# Reshaping an antibody against a Pedobacter helix-turn-helix protein

The target is a helix-turn-helix protein from an unclassified Pedobacter.

Target sequence, possibly a single domain: MDAKRIVAGNVKKYRLALGLSLRKFATISDCELSQITRIENGEVNTTVNTIFKLANALGIKPAQLLEE

Starting antibody Fv, numbered sequentially along each chain: VH: EVQLLESGGGLVQPGGSLRLSCAVSGIPASKLVINWVRQAPGKGLEWIGIISTINDTDYATWAKGRFTISRDNSKNTVYLQMNSLRAEDTAVYYCARARIGVRDSLVIDLWGQGTLVTVSS VL: DIQMTQSPSSVSASVGDRVTITCQSSPSSPHLTVSWYQQKPGKAPKLLIYEADTLESGVPSRFSGSGSGTDFTLTISSLQPEDFATYYCGGSLSLDNITTFGGGTKVEIK

Predicted starting complex, target first:
């Protein structure tokens, strides 16, 4: 499983656990909706800064987005 | 063992307000994603809105501005505040839990028994 | 907003019949998921099928779901006396957490 798919799966898992829509998650993470949808589809080589930004919005540690 | 029980329905005059309760048992309400759905007598199901575990809400377009969903975790209860009620708001009101499905979607899987709201002079 | 057009509005059938109910979404979306619910008079709805084709635990295998894109189907392979009820599809859109129900299909004994 490559890094893009690991991040995609974890972002989706934690977002759904909160019950957030894609649009609301984009807003609270200060990301474009299209960026969030592509990240969750495993289409993005997400930068370290973006990983930290997403984790902060989810209320988790950045490392949790990288766990298999 | 998770159960949802609606209450607070009754007769209310047009223009009035009513707050419905969804009492949660078997799990902390703080862990639940809750929807509200209504059904007018003899009619179909109509979605009202949803509240996340972090109290973020989304509503049907027709409900925005008149209906508000909130949560009080200390009372293990989710609320639906209804304002400026009209005759067409007469319905059975359900709260319903969503869970994560096997393909990672939110799925409404557990419903309460409903509470009747009648808006009449 | 998404619309869910359900048909037929009612069906009269005999025990043992195959019953097919359809739901059509508008517009189409890759972010749409469809569930099917059964409701008996005076009772809350009960989940039968979620994510188009996944059977909910405890639901008899005579119920099945299929479909993708805009067209979704609930099938009861051999109607039983306890299956006389009203059935609803529900479409949920993950972009905005919006859910919309179809108009319902009442299944009645012939």
């Amino acid at each position: 499983m490559d890094a893009k798919r690991i991040v995609a799966g974890n972002v989706k898992k934690y977002r759904l656990a909160l019950g957030l829509s894609l649009r609301k998650f984009a807003t609270i993470s200060d990301c474009e909706l299209s960026q969030i949808t592509r990240i969750e589809n495993g289409e993005v080589n997400t930068t370290v800064n973006t990983i930290f930004k997403l984790a902060n919005a989810l209320g988790i540690k950045p490392a949790q987005l990288l766990e298999e | 063992e998770v159960q949802l029980l609606e209450s607070g329905g009754g007769l209310v005059q047009p223009g009035g307000s009513l707050r419905l309760s969804c009492a949660v048992s078997g799990i902390p309400a703080s862990k639940l994603v809750i929807n509200w759905v209504r059904q007018a007598p003899g009619k179909g199901l109509e979605w009202i809105g949803i509240i996340s575990t972090i109290n973020d809400t989304d509503y049907a377009t027709w409900a925005k501005g008149r209906f508000t969903i909130s949560r009080d975790n200390s009372k293990n209860t989710v609320y639906l505040q209804m304002n400026s009620l009209r005759a067409e708001d007469t319905a059975v009101y359900y709260c319903a839990r969503a869970r994560i499905g096997v393909r990672d979607s939110l799925v409404i899987d557990l419903w309460g028994q409903g509470t009747l709201v009648t808006v009449s002079s | 907003d998404i619309q869910m057009t359900q048909s037929p509005s009612s069906v009269s059938a005999s025990v043992g019949d195959r019953v097919t109910i359809t739901c059509q979404s508008s517009p189409s979306s890759p972010h749409l998921t469809v569930s099917w619910y059964q409701q008996k008079p005076g009772k809350a709805p009960k989940l039968l099928i979620y994510e188009a084709d996944t059977l909910e635990s405890g639901v008899p295998s005579r119920f099945s779901g299929s479909g993708s894109g805009t067209d979704f189907t609930l099938t009861i392979s051999s109607l039983q006396p306890e299956d006389f009820a009203t059935y609803y599809c529900g479409g949920s859109l993950s972009l905005d957490n919006i859910t919309t129900f179809g108009g319902g299909t009442k299944v009645e004994i012939k």

All structures here are computer models, and every effect on binding is predicted from them rather than measured.

## Round 1

Heavy-chain aspartate 56 changes to methionine, heavy-chain leucine 106 to threonine, and light-chain histidine 31 to asparagine. Asp56 touches target Leu20 and forms a salt bridge with target Lys24. Leu106 rests against target Gly19, and His31 against target Leu22 and Thr37.

Predicted affinity falls sharply. Met56 reaches target Ile28 but cannot pair charges with the lysine, while Thr106 and Asn31 make no lasting contact. Any of these losses could contribute, and the starting design remains the parent sequence.

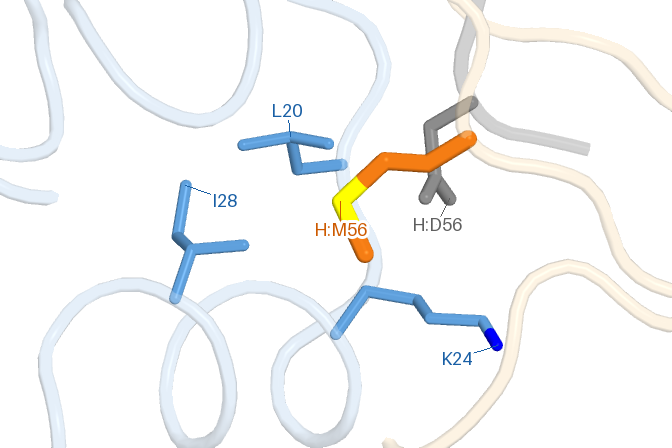
Heavy-chain aspartate 56 (gray) to methionine (orange), with target Leu20, Lys24 and Ile28 (blue). These views use one predicted model apiece and draw its polar contacts as dashes; some don't hold up in repeat predictions, and the text doesn't count them.

## Round 2

The mutations are heavy-chain threonine 53 to methionine, light-chain serine 94 to glutamate and light-chain asparagine 97 to glutamine. The original residues hydrogen-bond to the target backbone at Leu18, Leu22 and Gly19, respectively.

The result is a large predicted loss, despite a new salt bridge from Glu94 to target Lys12. The bonds between backbones survive, but the side-chain bonds to target Leu18 and Gly19 disappear. Glutamine may be too long to place its amide where asparagine does.

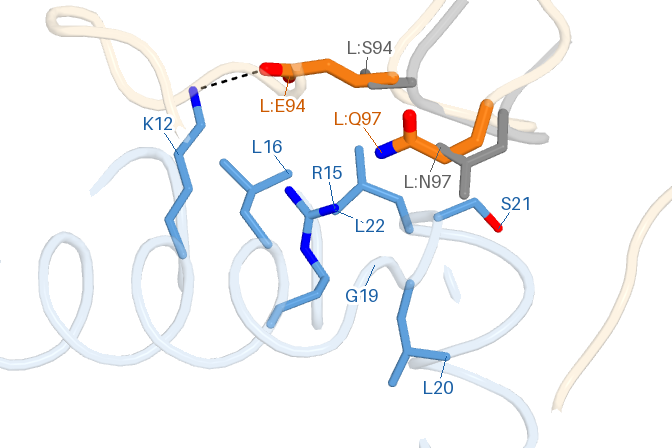
Light-chain serine 94 to glutamate and asparagine 97 to glutamine, with target residues including Lys12, Gly19 and Leu22.

## Round 3

This round takes heavy-chain isoleucine 54 to arginine, heavy-chain aspartate 56 to glutamate and light-chain serine 94 to threonine. Ile54 and Asp56 both touch target Leu20, Asp56 pairs with target Lys24, and Ser94 bonds to target Leu22.

The variant is predicted to bind far worse, and its placement is too uncertain to read contacts from. Arginine may be a poor match for a hydrophobic spot near a lysine.

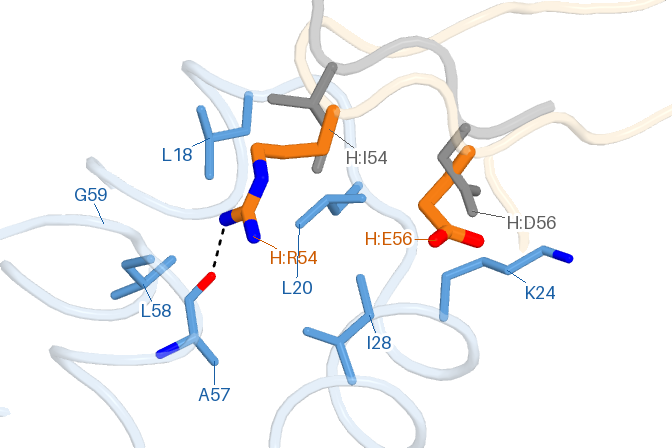
Heavy-chain isoleucine 54 to arginine and aspartate 56 to glutamate, with target residues including Leu18, Leu20 and Lys24.

## Round 4

In the heavy chain, isoleucine 54 goes to phenylalanine, threonine 57 to phenylalanine and leucine 106 to valine. Ile54 meets target Leu20, the Thr57 backbone bonds to target Lys24, and Leu106 touches target Gly19.

Together they are predicted to diminish binding greatly. Two added rings could crowd the loop, though there is no dependable model of the complex to confirm it.

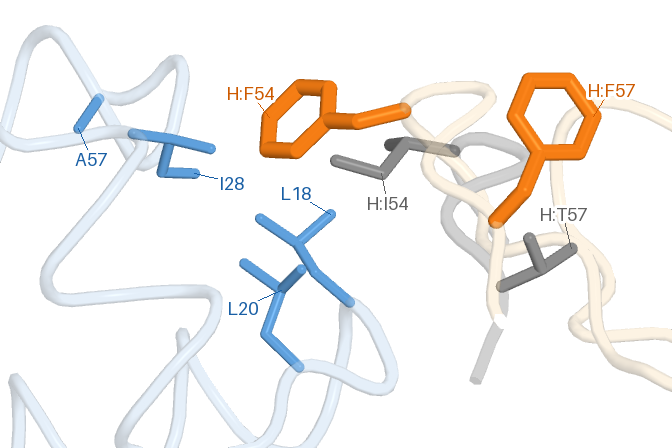
Heavy-chain isoleucine 54 and threonine 57 to phenylalanine, with target Leu18, Leu20, Ile28 and Ala57.

## Round 5

Light-chain leucine 95 changes to glycine, and neighbouring aspartate 96 to glutamate. Leu95 lies against target Leu22 and Leu33 and shares a backbone hydrogen bond with target Arg23. Asp96 only grazes target Ser21 and Arg23.

The modelled interface deteriorates. Gly95 gives up the hydrophobic contacts and bonds to target Leu22, which light-chain Ser94 releases. Heavy-chain Asp104 and Leu106 also lose contacts, suggesting that the leucine helps seat the antibody.

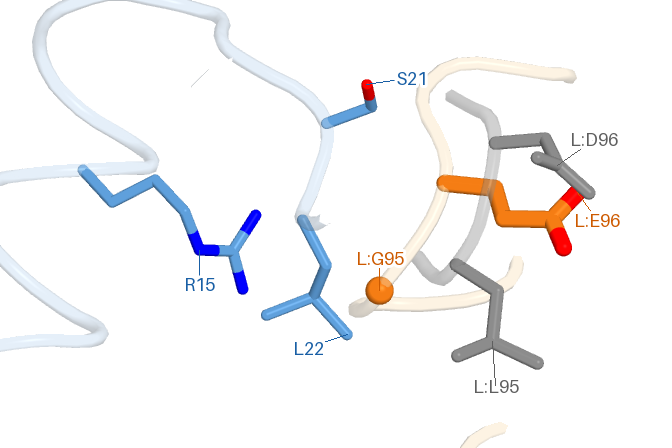
Light-chain leucine 95 to glycine and aspartate 96 to glutamate, with the parent overlaid on the new pose near target Arg15, Ser21 and Leu22.

## Round 6

Here heavy-chain aspartate 56 goes to asparagine, heavy-chain leucine 106 to alanine and light-chain serine 94 to glycine. Their target partners are Leu20 and Lys24 for Asp56, Gly19 for Leu106, and Leu22 for Ser94.

A steep predicted loss follows, with no reliable binding geometry. Removing a charge, trimming a hydrophobic side chain and loosening a loop may be too much at once.

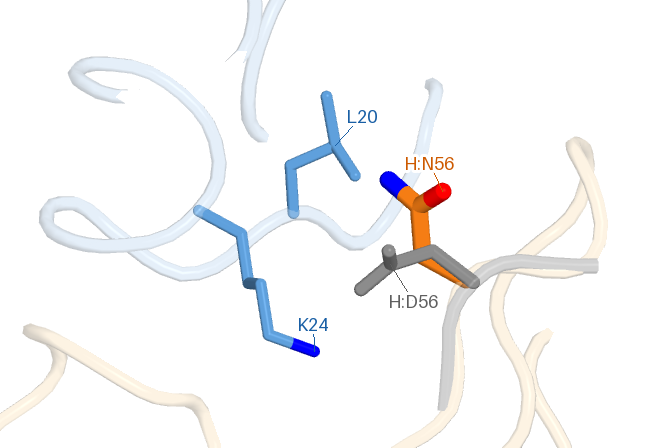
Heavy-chain aspartate 56 to asparagine, overlaid on the parent's pose beside target Leu20 and Lys24.

## Round 7

Heavy-chain aspartate 104 to serine accompanies light-chain serine 94 to glycine. Asp104 leans on target Lys12, and Ser94 bonds through its backbone to target Leu22.

Predicted affinity falls. Yet Ser104 still touches target Lys12 and adds a backbone hydrogen bond to it, while Gly94 keeps its own bond. The contacts do not explain the decline, though lost negative charge or added flexibility might.

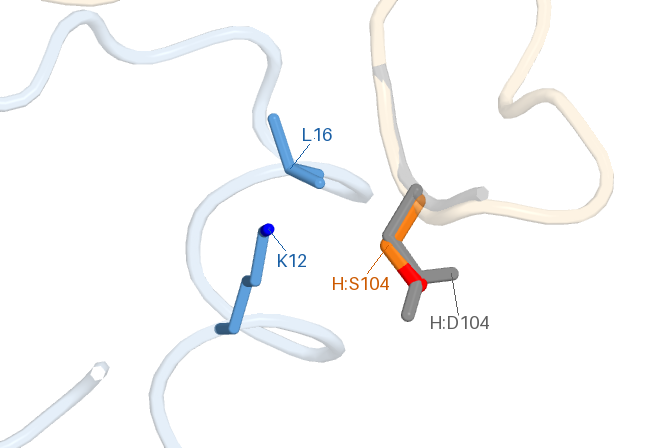
Heavy-chain aspartate 104 to serine, with target Lys12 and Leu16.

## Round 8

Heavy-chain isoleucine 100 changes to leucine, as does light-chain aspartate 96. Ile100 contacts target Leu16, while Asp96 brushes target Ser21 and Arg23.

This design is predicted to bind much worse, and the model cannot place it with confidence. Different branching at position 100 or the removal of an acid near target Arg23 could be responsible.

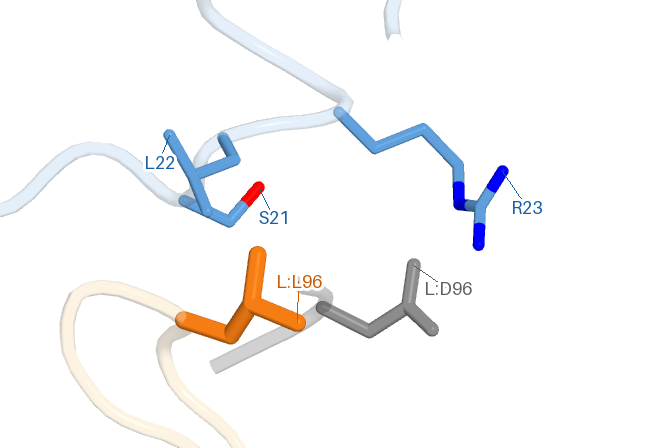
Light-chain aspartate 96 to leucine, overlaid on the parent's pose beside target Ser21, Leu22 and Arg23.

## Round 9

Heavy-chain threonine 53 to isoleucine is paired with light-chain serine 92 to leucine. Thr53 touches target Leu18 and hydrogen-bonds to it through both backbone and side chain. Ser92 has no regular target partner.

Predicted affinity rises, making this the parent sequence. Ile53 loses the side-chain bond but keeps the other contacts, and Leu92 stays off the target. Heavy-chain Ile54 now reaches target Leu18, and the light-chain Leu95 backbone bonds to target Ser21. Isoleucine may fit because it branches like threonine, but the gain cannot be assigned to either mutation.

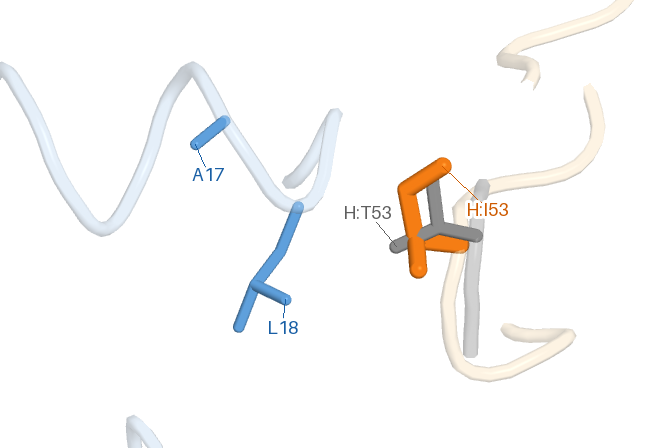
Heavy-chain threonine 53 to isoleucine, with target Ala17 and Leu18.

## Round 10

The sole mutation is light-chain serine 94 to alanine, at a position whose backbone bonds to target Leu22.

It is predicted to boost binding and joins the parent sequence. The backbone bond persists, while light-chain Leu95 loses its bond to target Ser21 and light-chain Asp96 eases away from target Arg23. No new contact accounts for the benefit. Perhaps this spot suits a small side chain with no hydroxyl to satisfy.

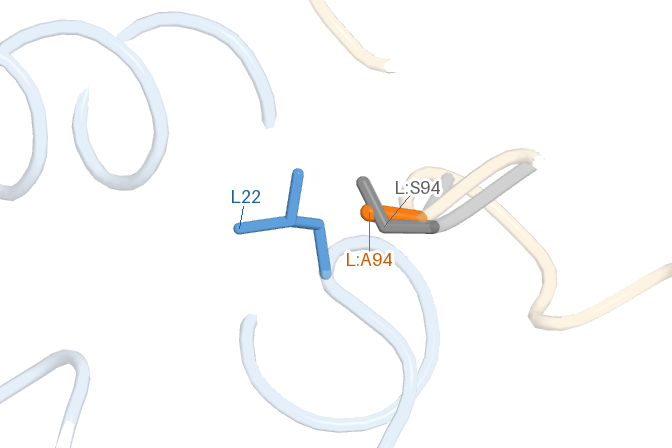
Light-chain serine 94 to alanine, with target Leu22.

## Round 11

Heavy-chain isoleucine 53 returns to threonine, alongside heavy-chain asparagine 55 to aspartate and light-chain leucine 93 to aspartate. Of the three, only Ile53 consistently touches the target, at Leu18.

The modelled interface improves, and all three mutations enter the parent sequence. Thr53 restores the side-chain hydrogen bond to the target Leu18 backbone. Neither aspartate makes a stable contact, though their charge may complement the site's lysines and arginine from a distance. These contributions cannot be separated.

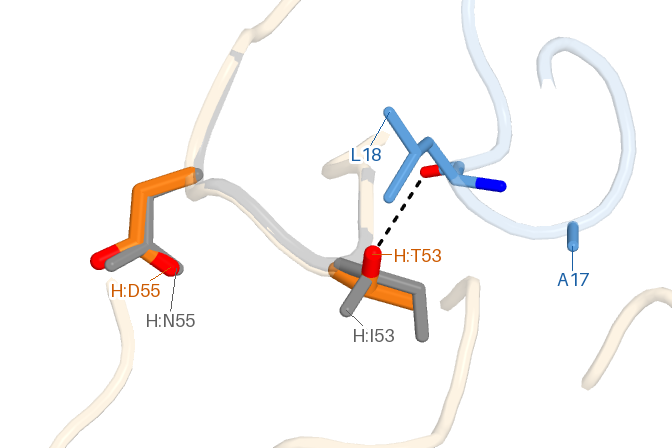
Heavy-chain isoleucine 53 to threonine and asparagine 55 to aspartate, with target Ala17 and Leu18.

## Round 12

Next come heavy-chain threonine 53 to tyrosine and light-chain alanine 94 to methionine. The existing residues bond to the target backbone at Leu18 and Leu22, respectively.

Predicted affinity drops steeply. Tyr53 spreads across target Ala17, Leu18 and Gly19 without threonine's side-chain bond, Met94 keeps its backbone bond, and light-chain Asp96 gains a salt bridge to target Arg23. The extra contacts do not explain the loss, but bulky side chains may strain such close backbone pairings.

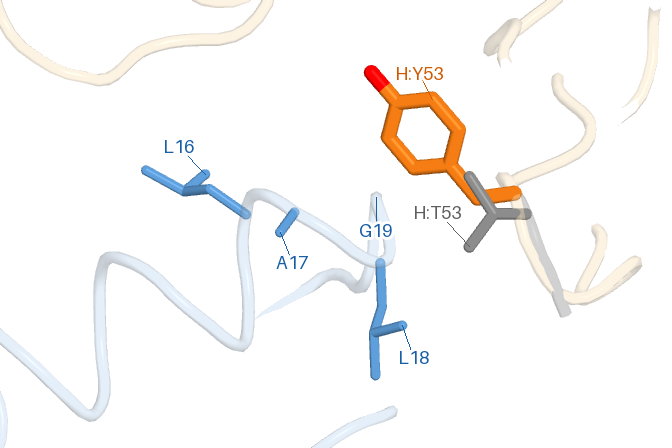
Heavy-chain threonine 53 to tyrosine, with target Leu16, Ala17, Leu18 and Gly19.

## Round 13

Heavy-chain aspartate 56 and light-chain aspartate 96 both lengthen to glutamate. Asp56 touches target Leu20 and pairs with target Lys24, whereas Asp96 just skims target Ser21.

Predicted binding is essentially unchanged, so the parent sequence stays. Glu56 touches target Leu20 and Ile28 but loses its salt bridge, while Glu96 gains one with target Arg23. The two effects may cancel.

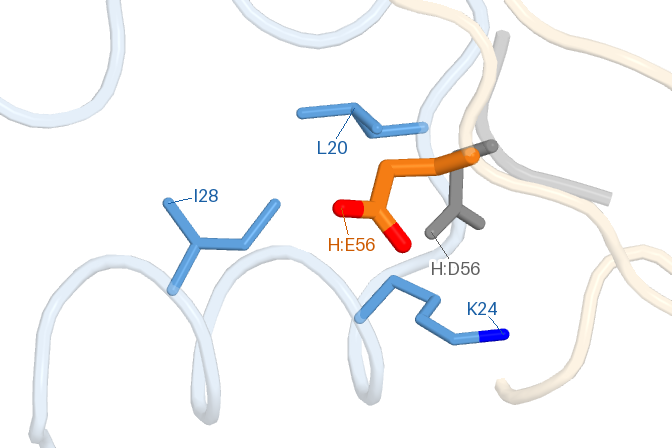
Heavy-chain aspartate 56 to glutamate, with target Leu20, Lys24 and Ile28.

## Round 14

Heavy-chain aspartate 56 changes to glycine, heavy-chain aspartate 104 to glutamate and light-chain leucine 95 to phenylalanine. On the target, Asp56 engages Leu20 and Lys24, Asp104 meets Lys12, and Leu95 contacts Arg23 and Leu33.

The modelled interface deteriorates badly. Glu104 retains its contact and Phe95 covers target Leu22, Leu33 and Thr37, but Gly56 loses hold of the target. That missing salt bridge and packing is a plausible cause, although the larger ring could also cost something.

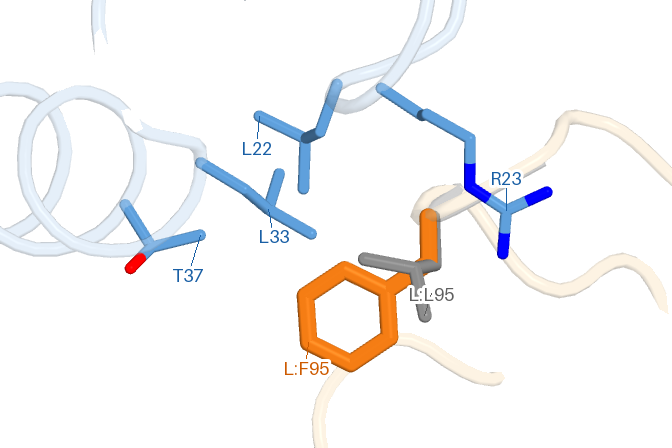
Light-chain leucine 95 to phenylalanine, with target Leu22, Arg23, Leu33 and Thr37.

## Round 15

This round combines heavy-chain isoleucine 54 to phenylalanine, heavy-chain aspartate 104 to tryptophan and light-chain asparagine 97 to arginine. Ile54 touches target Leu20, Asp104 touches target Lys12, and Asn97 bonds to target Gly19 while resting on target Ser21.

The predicted loss is large, and no trustworthy pose emerges. All three side chains grow and the net charge shifts positive, probably a poor combination for this basic site.

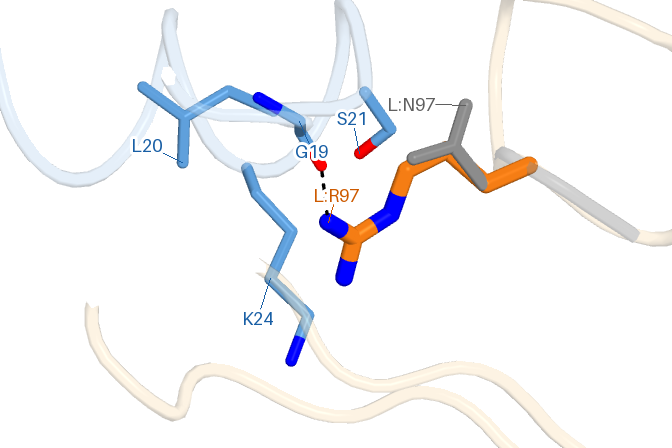
Light-chain asparagine 97 to arginine, with target Gly19, Leu20, Ser21 and Lys24.

## Round 16

Heavy-chain threonine 53 goes to phenylalanine, while light-chain alanine 94 and asparagine 97 both go to leucine. These positions hydrogen-bond to the target backbone at Leu18, Leu22 and Gly19, respectively.

The mutations are predicted to diminish binding severely. Phe53 lies against target Ala17 and Leu18, Leu97 lies against target Leu20 and Ser21, and Leu94 keeps its backbone bond. Both side-chain hydrogen bonds vanish, however, and hydrophobic bulk seems a poor substitute.

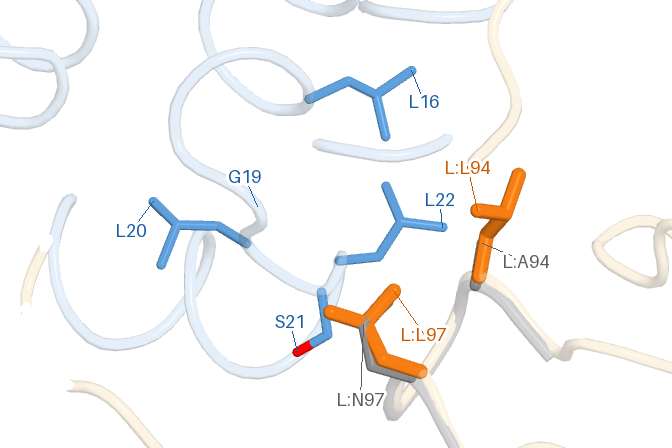
Light-chain asparagine 97 and alanine 94 to leucine, with target Leu16, Gly19, Leu20, Ser21 and Leu22.

## What this target wants from a binder

The best design comes from round 11 and is predicted to bind far better than the start, with a confidently modelled interface. It carries heavy-chain Asp55 and light-chain Leu92, Asp93 and Ala94.

Final sequence: VH: EVQLLESGGGLVQPGGSLRLSCAVSGIPASKLVINWVRQAPGKGLEWIGIISTIDDTDYATWAKGRFTISRDNSKNTVYLQMNSLRAEDTAVYYCARARIGVRDSLVIDLWGQGTLVTVSS VL: DIQMTQSPSSVSASVGDRVTITCQSSPSSPHLTVSWYQQKPGKAPKLLIYEADTLESGVPSRFSGSGSGTDFTLTISSLQPEDFATYYCGGLDALDNITTFGGGTKVEIK

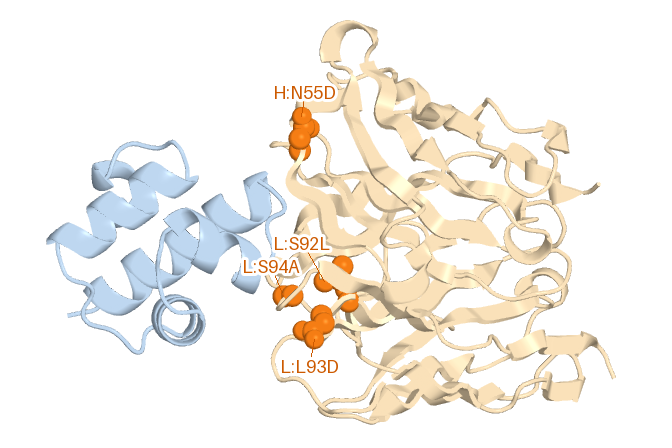
The final complex, with the target pale blue, the antibody pale orange and side chains that differ from the start as orange spheres.

The predictions favor a binder that grips the target backbone from Leu18 to Arg23 with compact residues. Heavy-chain Thr53 and light-chain Asn97 supply short hydrogen-bonding side chains, although isoleucine is also accommodated at position 53. Light-chain position 94 bonds through its backbone and does best with alanine, the only mutation whose predicted benefit is isolated.

Around that grip, the models favor aliphatic side chains against the target's leucines: heavy-chain Ile54 on Leu20, heavy-chain Ile100 on Leu16 and light-chain Leu95 on Leu33. They also favor acids facing its basic residues, with heavy-chain Asp56 and Asp58 at Lys24, heavy-chain Asp104 by Lys12, and light-chain Asp96 near Arg23.

The predictions argue against long or aromatic side chains at heavy-chain 53 and 54 or light-chain 94 and 97, against glycine at contact positions, and against removing those acids. These warnings all come from combined mutations, so they describe patterns rather than individual effects. Here, preserving fit and charge appears to matter more than adding contacts.